Target, the dimerization subunit TsaB of the tRNA threonylcarbamoyltransferase complex from an unclassified Bartonella (possibly a single domain of it): MTLLIIDTATRLSATALFDGDTCLVFDTNPLEKSPAEHLMQQIETIMEKADKSFTDIDRIIVNTGPGSFTGIRIGVSAARGFGLALNKPVIGISLLEAKAFSLRNSQYAISIIEEGHGGTLMAQHFNAAGSQLTPAYTANADDIRKNLMGEILMSGSGAANIKSPLIAARKSPQYFEILQSLAVLGEQKSPQEALPTPIYMRPPDAKPQVGFALPRI

Starting design, a 93-residue minibinder: MRRGRQDPALVREEDLSFDIVDVLKIFVEVVKDPGMENYEEKKEELKEEMKKLKKESPLILFKVVMKEIDPLLEKLNEEQSDELFEFLDDVFS

A model of the two together, with the target as the first chain:
Amino acid sequence: MTLLIIDTATRLSATALFDGDTCLVFDTNPLEKSPAEHLMQQIETIMEKADKSFTDIDRIIVNTGPGSFTGIRIGVSAARGFGLALNKPVIGISLLEAKAFSLRNSQYAISIIEEGHGGTLMAQHFNAAGSQLTPAYTANADDIRKNLMGEILMSGSGAANIKSPLIAARKSPQYFEILQSLAVLGEQKSPQEALPTPIYMRPPDAKPQVGFALPRI
Amino acid sequence: MRRGRQDPALVREEDLSFDIVDVLKIFVEVVKDPGMENYEEKKEELKEEMKKLKKESPLILFKVVMKEIDPLLEKLNEEQSDELFEFLDDVFS
Repeated sequence: MTLLIIDTATRLSATALFDGDTCLVFDTNPLEKSPAEHLMQQIETIMEKADKSFTDIDRIIVNTGPGSFTGIRIGVSAARGFGLALNKPVIGISLLEAKAFSLRNSQYAISIIEEGHGGTLMAQHFNAAGSQLTPAYTANADDIRKNLMGEILMSGSGAANIKSPLIAARKSPQYFEILQSLAVLGEQKSPQEALPTPIYMRPPDAKPQVGFALPRI
Repeated sequence: MRRGRQDPALVREEDLSFDIVDVLKIFVEVVKDPGMENYEEKKEELKEEMKKLKKESPLILFKVVMKEIDPLLEKLNEEQSDELFEFLDDVFS
């Protein structure tokens, strides 16, 4: 299965072609001022380098965040646009899930803590196999600490804010491992189970809205 | 339209691209004035118009949107950008 990977949720503009779990080509650049134009150029370049036609793509996989707000929205829009234009499934995978999957199969449960906008933390907890135990949620460090169970492998940009005797290890996956996790998860998931919906931080009193509504303004 | 076109299909592609750009630009002007009379109705009208253009060619719609979106976003604040992305999410669904 040929997979197109789009990740503009981090500080990078990244795209890749995979055949199953094998990376054919990938390209990463700093997220630019004109991110949609640069992303489209990157995709054309990797398709040419891999000697692939757009009709060869079986699925489009996109990182839904958390991360750069504008970057996530452009990446998701590009992925949905490709899915529409090619009549192919679009799979959304969160950064939290991709990181947890890359850290799977240690002896420890996995907690991914990402620092969000305004210093809020987003957390998600996974078993040792990388399967989610909770949905992603926002909280302060004290509340996250209270939710830790068993011995924990902790990771993510917000992990340093959490201190607990339950933390047995701390580890950051290499970026390529995140891309590979997106590909493996994106091939495994049903399109109906993994919709390409942006993940954003919800303030306690904000109205729930898909695709916009930052923390309460 | 442009006089360099020789193929009727290429004439429609250029016309379709122009129509899509027009809808995007009008939508940007609408979300910059949320106090206007019939604001929600105008947004819905533009959405329906874009869905008609989508039916002609999803590929051309996608290409034009990705070509135009960066400069359009530069003209918008965060709340207005949210409106544009919500519009695109619905159109691309």

The site on the target is mostly helical. One part consists of the loop residue S34 and the helical residues P35, A36, E37 and M40. The other runs from F69 to A85, mixing small and hydrophobic side chains with the positively charged R73 and R80. The binder faces this surface mainly with its third and fourth helices.

All structures and binding outcomes here are computed, and none is measured. Each candidate is compared with the parent, meaning the best design up to that point.

If we mutate F to L at position 92, in the binder's fourth helix, do we lose affinity?

Result: No, the prediction is that we gain it. The binder's F92 lies against the target's S77, R80, G81 and L84, while the smaller leucine touches only S77 and R80. The binder's L59 loses contact with target A85, but its terminal S93 gains a hydrogen bond to R80. Leucine may let the end of the chain settle more comfortably against the target. This candidate becomes the parent.

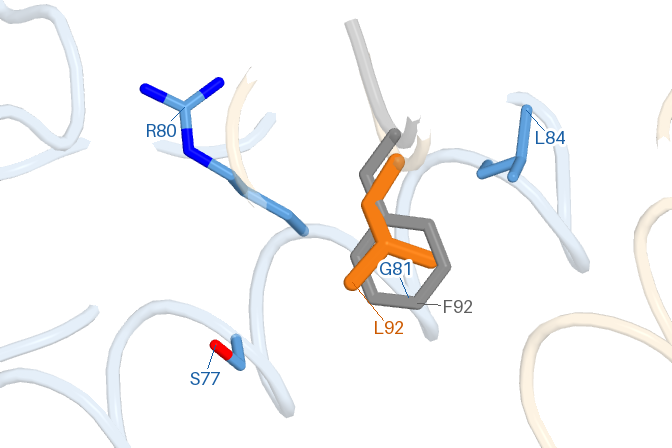
F to L at binder position 92 beside target S77, R80, G81 and L84, with the old side chain in gray, the new one in orange and target residues in blue. The close-ups each come from a single predicted structure, whose polar contacts are dashed; only those that persist from model to model count as bonds in the text.

Does L to F at position 61, in the third helix, weaken or strengthen the binder's grip on the target?

Result: It is predicted to weaken it greatly. The binder's L61 only grazes target L84, and phenylalanine finds no lasting contact. Binder L59 regains target A85, but L73 loses target I74 and S93 loses its hydrogen bond to R80. The ring may disturb how the binder's own helices fit together. The parent stays.

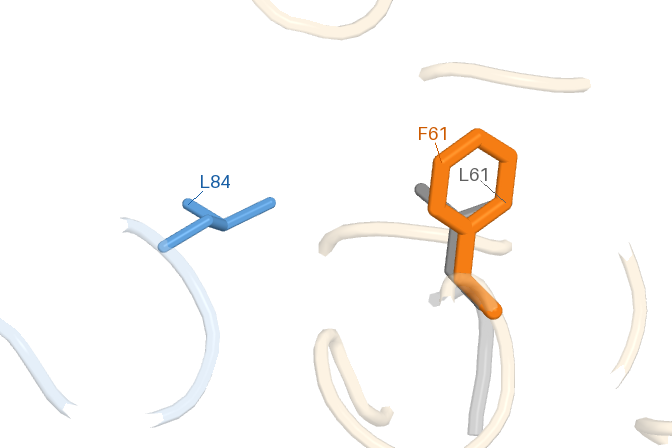
L to F at binder position 61, with target L84.

Is binding to the target worse or better with D to E at position 70, in the third helix?

Result: Much worse, as modelled. The binder's D70 sits against target S34 and A36 and hydrogen bonds to the backbone of A36 and E37. Exposed backbone NH groups at the start of a helix, as here, are natural partners for a short acidic side chain. Glutamate touches S34, P35, A36 and I74 but makes neither bond. The pose shifts, and contacts with target F69, I74 and R80 are lost elsewhere. Since the charge is unchanged, the extra length is the likely problem, and the mutation is dropped.

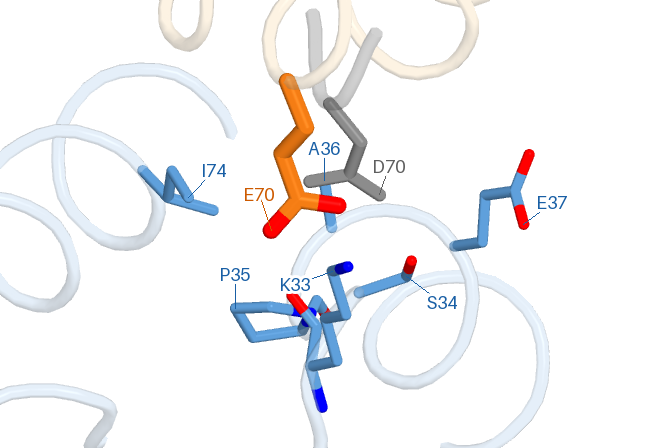
D to E at binder position 70, with target K33, S34, P35, A36, E37 and I74.

Is D to N at position 89, in the fourth helix, likely to strengthen binding?

Result: No, it is predicted to be about neutral. The binder's D89 forms a salt bridge with target R80. The uncharged asparagine instead rests against R80, with a hydrogen bond involving the backbone. In this parent, the new contacts seem to make up for the lost ion pair. With nothing gained, D89 stays.

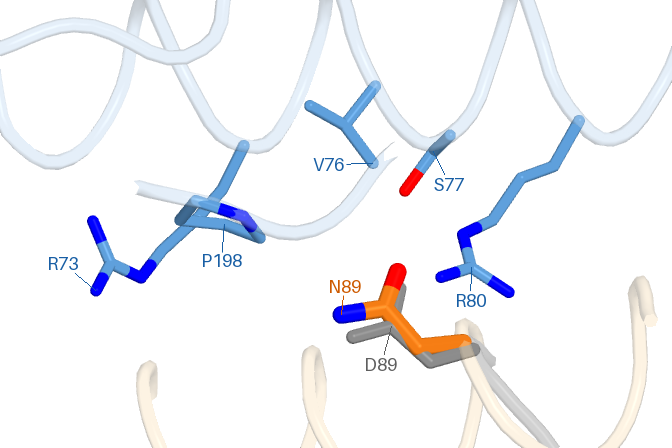
D to N at binder position 89, with target R73, V76, S77, R80 and P198.

What happens to binding if we go with D to Q at position 82, in the fourth helix?

Result: It improves in the prediction. The binder's D82 touches target F69 and forms a salt bridge with R73. Glutamine keeps the F69 contact and hydrogen bonds to R73, while the binder's F85 now reaches F69 too. A longer, neutral side chain may suit a spot beside an aromatic ring while still giving the arginine a partner. This candidate, carrying L92 and Q82, becomes the parent.

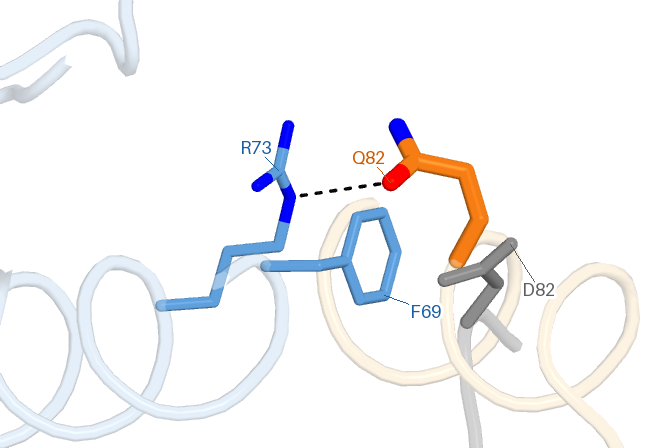
D to Q at binder position 82, with target F69 and R73.

How would F to L at position 62, in the third helix, change the interaction with the target?

Result: It would weaken it sharply, according to the model. The binder's F62 covers target M40, A78, G81 and F82, a hydrophobic patch where the small alanine and glycine leave room for a ring. Leucine retains only G81 and F82. New contacts form with target A85, E37 and R73, but binder M66, L73 and Q82 lose their links to S77, I74 and R73, respectively. Leucine appears too small to fill the patch, and F62 is retained.

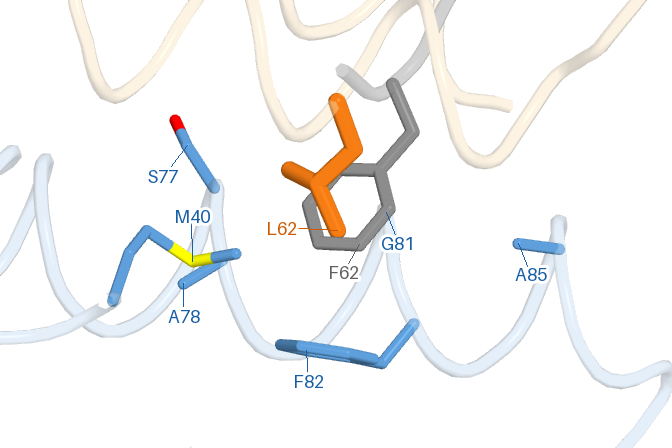
F to L at binder position 62, with target M40, S77, A78, G81, F82 and A85.

If we mutate L back to F at position 92, now with Q82 present, do we lose affinity?

Result: Yes, predicted affinity falls. Phenylalanine adds target G81 to the S77 and R80 contacts that leucine makes. Binder Q82 gains a hydrogen bond to target Y200 and D89 a salt bridge with R73, while M66 loses S77. The added contacts do not translate into a gain. Leucine is preferred to phenylalanine with either D or Q at position 82, and it stays.

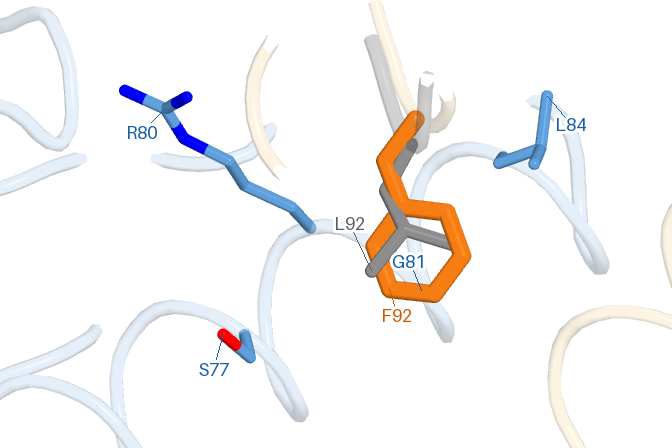
L to F at binder position 92, with target S77, R80, G81 and L84.

With Q82 in the parent, does D to N at position 89 weaken or strengthen the binder's grip?

Result: It weakens the predicted grip severely. As before, asparagine trades the salt bridge with target R80 for simple contact and a backbone hydrogen bond. Binder E78 now leaves target F69 and pairs with R73, I69 replaces L73 against target I74, and M66 loses S77.

This mutation was neutral in a parent that differed only in having D82. One reading is that the fourth helix can spare either of these aspartates opposite the target's arginines, but not both. A mutation tolerated in one parent needs testing again in the next. D89 is kept.

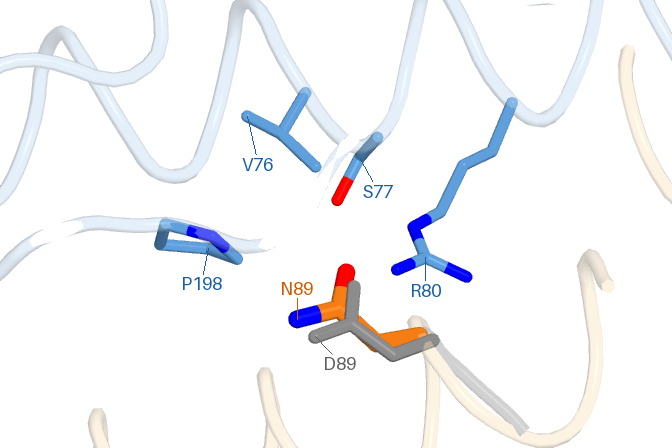
D to N at binder position 89 in the Q82 parent, with target V76, S77, R80 and P198.

Is binding worse or better with L to I at position 92?

Result: Far worse, by the computation. Where leucine touches target S77 and R80, isoleucine touches only R80. Binder M66 also loses S77, L73 loses I74, and Q82 loses its hydrogen bond to R73. The two side chains are the same size, but isoleucine branches next to the backbone, which may fit this spot and the helix end less well. The parent is unchanged.

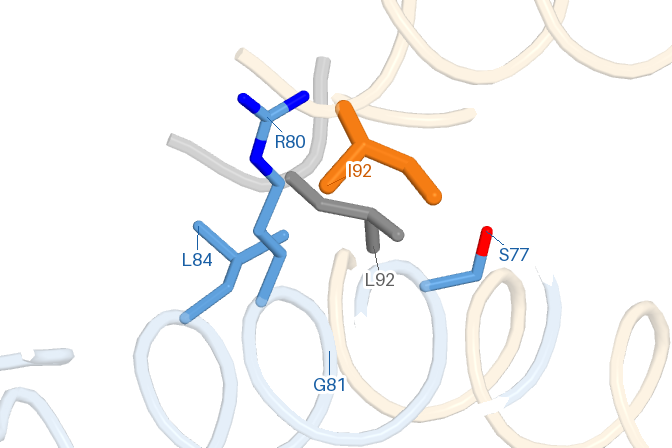
L to I at binder position 92, with target S77, R80, G81 and L84.

Is D to S at position 89 likely to strengthen binding?

Result: No, it is expected to weaken it a great deal. The binder's D89 both touches target R80 and pairs with its charge, whereas the short, neutral serine holds no stable contact. Binder F85 also loses target F69. Together with the asparagine result, this suggests that the Q82 parent depends on a negative charge here. Serine is not adopted.

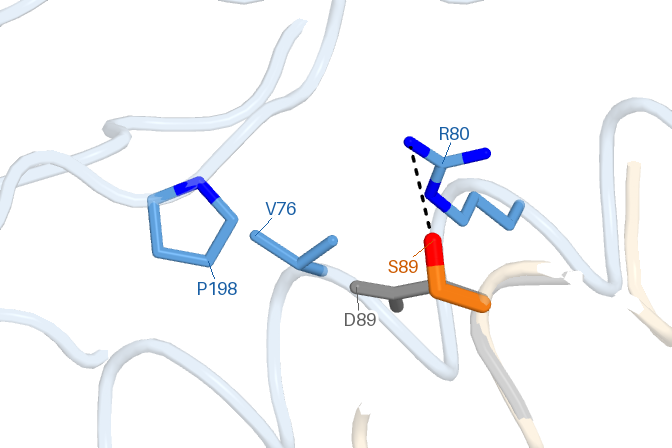
D to S at binder position 89, with target V76, R80 and P198.

What happens to binding if we go with I to V at position 20, in the first helix?

Result: Nothing really; predicted binding is roughly unchanged. Neither side chain is in regular contact with the target, and trimming a methyl group away from the interface appears harmless. The parent keeps I20.

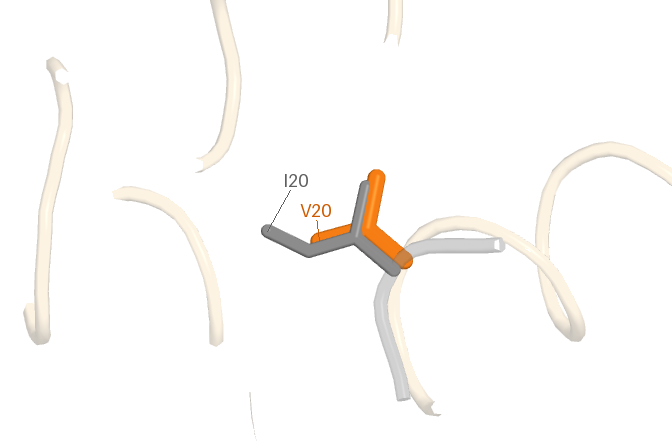
I to V at binder position 20, with no target residue near enough to be drawn.

How would L to W at position 92 change the interaction with the target?

Result: It is predicted to weaken it markedly. Leucine touches target S77 and R80, while tryptophan also covers G81 and L84 and hydrogen bonds to S77, including its backbone. Binder D89 gains a backbone hydrogen bond to R80. However, M66 loses S77, and both Q82 and F85 lose target F69. The bulky ring may win its local contacts by displacing the rest of the fourth helix. L92 remains.

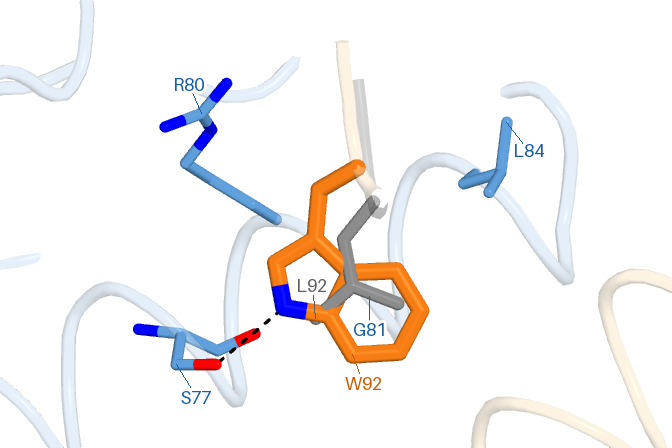
L to W at binder position 92, with target S77, R80, G81 and L84.

If we mutate L to N at position 59, in the third helix, do we lose affinity?

Result: No, modelled affinity is about the same. Leucine and asparagine both just brush target A85. A position so far out on the rim probably buries little surface, which would explain why a polar side chain serves as well as a hydrophobic one. The mutation is not carried forward.

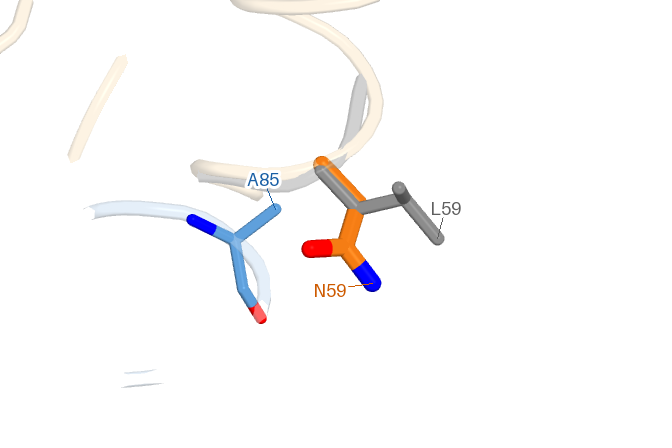
L to N at binder position 59, with target A85.

Does E to P at position 74, in the third helix, weaken or strengthen the grip on the target?

Result: It weakens it heavily in the prediction, and the candidate cannot be placed reliably on the target. The binder's E74 has no persistent target contact, so a lost interaction does not explain this. Proline lacks a backbone NH and tends to disrupt helices, so it may distort the stretch that carries the binder's D70 and L73. The parent stays.

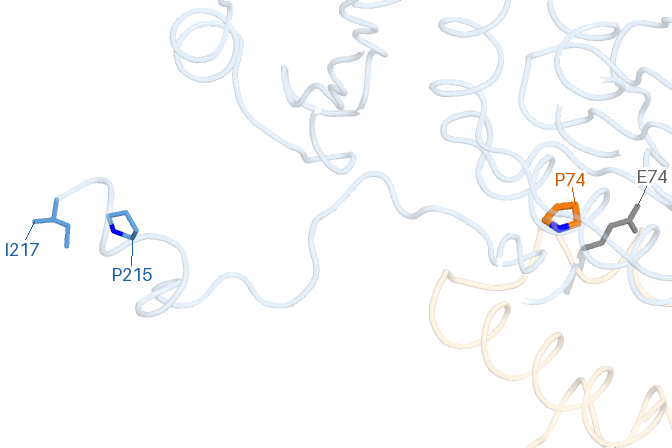
E to P at binder position 74, with target P215 and I217.

Is binding worse or better with F to M at position 85, in the fourth helix?

Result: Much worse, as computed. The binder's F85 spans target F69, R73 and I74, while methionine keeps only R73. Binder L73 also loses I74, and Q82 loses its hydrogen bond to R73. A broad, rigid ring seems to tie this cluster together in a way that a slim, flexible chain cannot. F85 is retained.

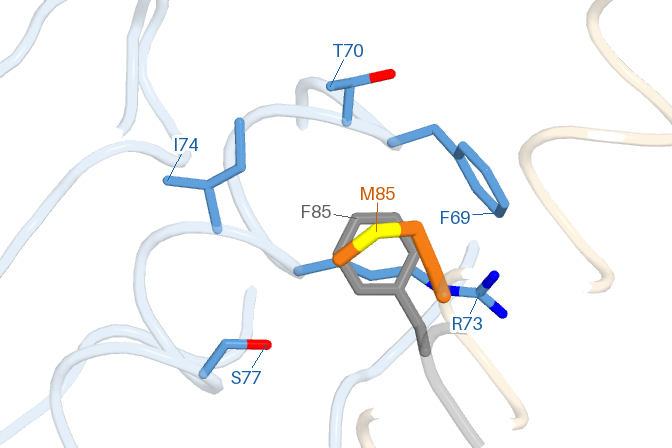
F to M at binder position 85, with target F69, T70, R73, I74 and S77.

Is P to A at position 58, early in the third helix, likely to strengthen binding?

Result: No, predicted binding drops steeply. The binder's P58 rests against target L84, and alanine keeps no steady hold on the target. Binder D89 also stops lying closely against R80. Proline is often well suited to the first turn of a helix, and here it may supply both a hydrophobic contact and a fixed backbone shape. P58 stays.

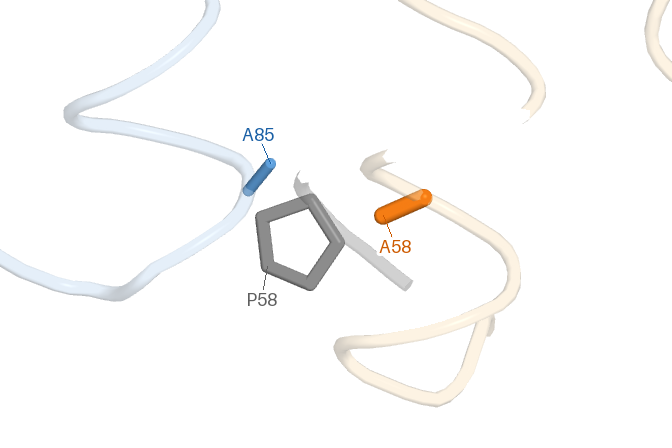
P to A at binder position 58, with target A85 and the old binder laid onto the new pose.

What happens to binding if we go with D to G at position 70?

Result: Predicted binding gets much weaker, and no trustworthy bound arrangement emerges. Glycine has no side chain to reproduce D70's contacts with target S34 and A36 or its hydrogen bonds to the A36 and E37 backbone, and it may also loosen the helix. The binder's D70 lies near the like charge of target E37, but any relief from removing it is apparently outweighed. The parent keeps its aspartate.

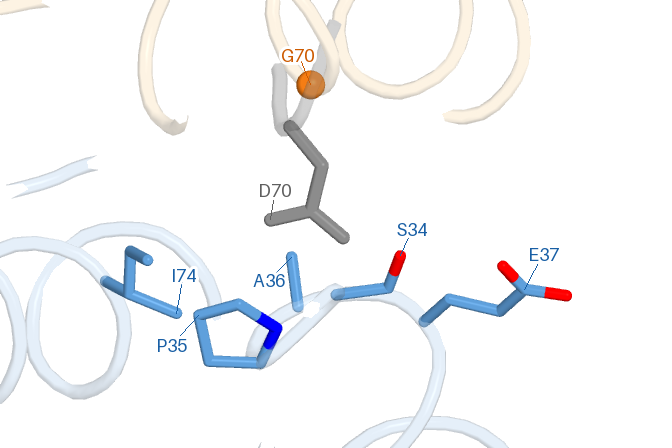
D to G at binder position 70, with the variant laid onto the parent's pose beside target S34, P35, A36, E37 and I74.

How would F to Y at position 62 change the interaction with the target?

Result: It would weaken it greatly, in the model. Tyrosine keeps phenylalanine's contacts with target M40, G81 and F82 but loses A78. Binder E78 and Q82 both lose target F69, and Q82 no longer hydrogen bonds to R73. The added hydroxyl probably fits poorly in this hydrophobic patch, which seems to accept neither a smaller side chain nor a more polar one. The mutation is dropped.

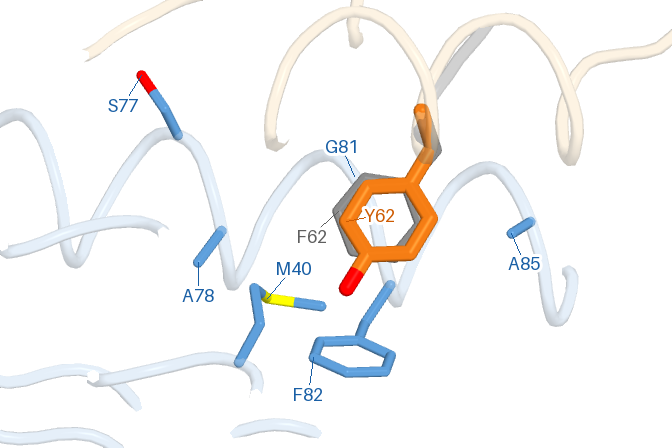
F to Y at binder position 62, with target M40, S77, A78, G81, F82 and A85.

The best design overall carries two mutations, F to L at position 92 and D to Q at position 82. It is predicted to bind far better than the starting design, and its interface is modelled with confidence.

Final design: MRRGRQDPALVREEDLSFDIVDVLKIFVEVVKDPGMENYEEKKEELKEEMKKLKKESPLILFKVVMKEIDPLLEKLNEEQSQELFEFLDDVLS

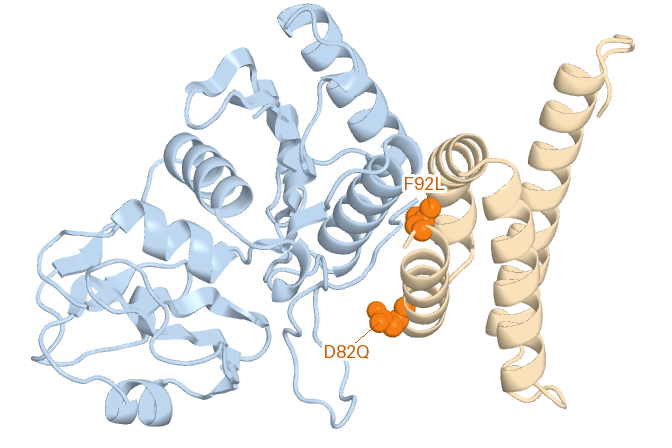
The whole final complex, with the target in pale blue, the binder in pale orange and the side chains that differ from the start as orange spheres.

For this target, the predictions favor closely fitting hydrophobic side chains supported by well-placed polar ones. On the binder's third helix, they favor proline at 58 against target L84, phenylalanine at 62 over M40, A78, G81 and F82, and aspartate at 70 for the backbone of A36 and E37. Binder M66 and L73 also lie in the interface, though neither is varied here.

On the fourth helix, they favor glutamine at 82 and phenylalanine at 85 around target F69 and R73, aspartate at 89 opposite R80, and leucine at 92 against S77 and R80. Binder positions 20 and 59 tolerate the substitutions tried.

The predictions disfavor aromatic rings at binder positions 61 and 92, isoleucine at 92, leucine or tyrosine at 62, glutamate or glycine at 70, methionine at 85, alanine at 58 and proline at 74. They also disfavor removing the charge at 89 once position 82 is neutral. Extra contacts at the mutated residue are a poor guide on their own, so each mutation is best judged by what happens across the whole interface.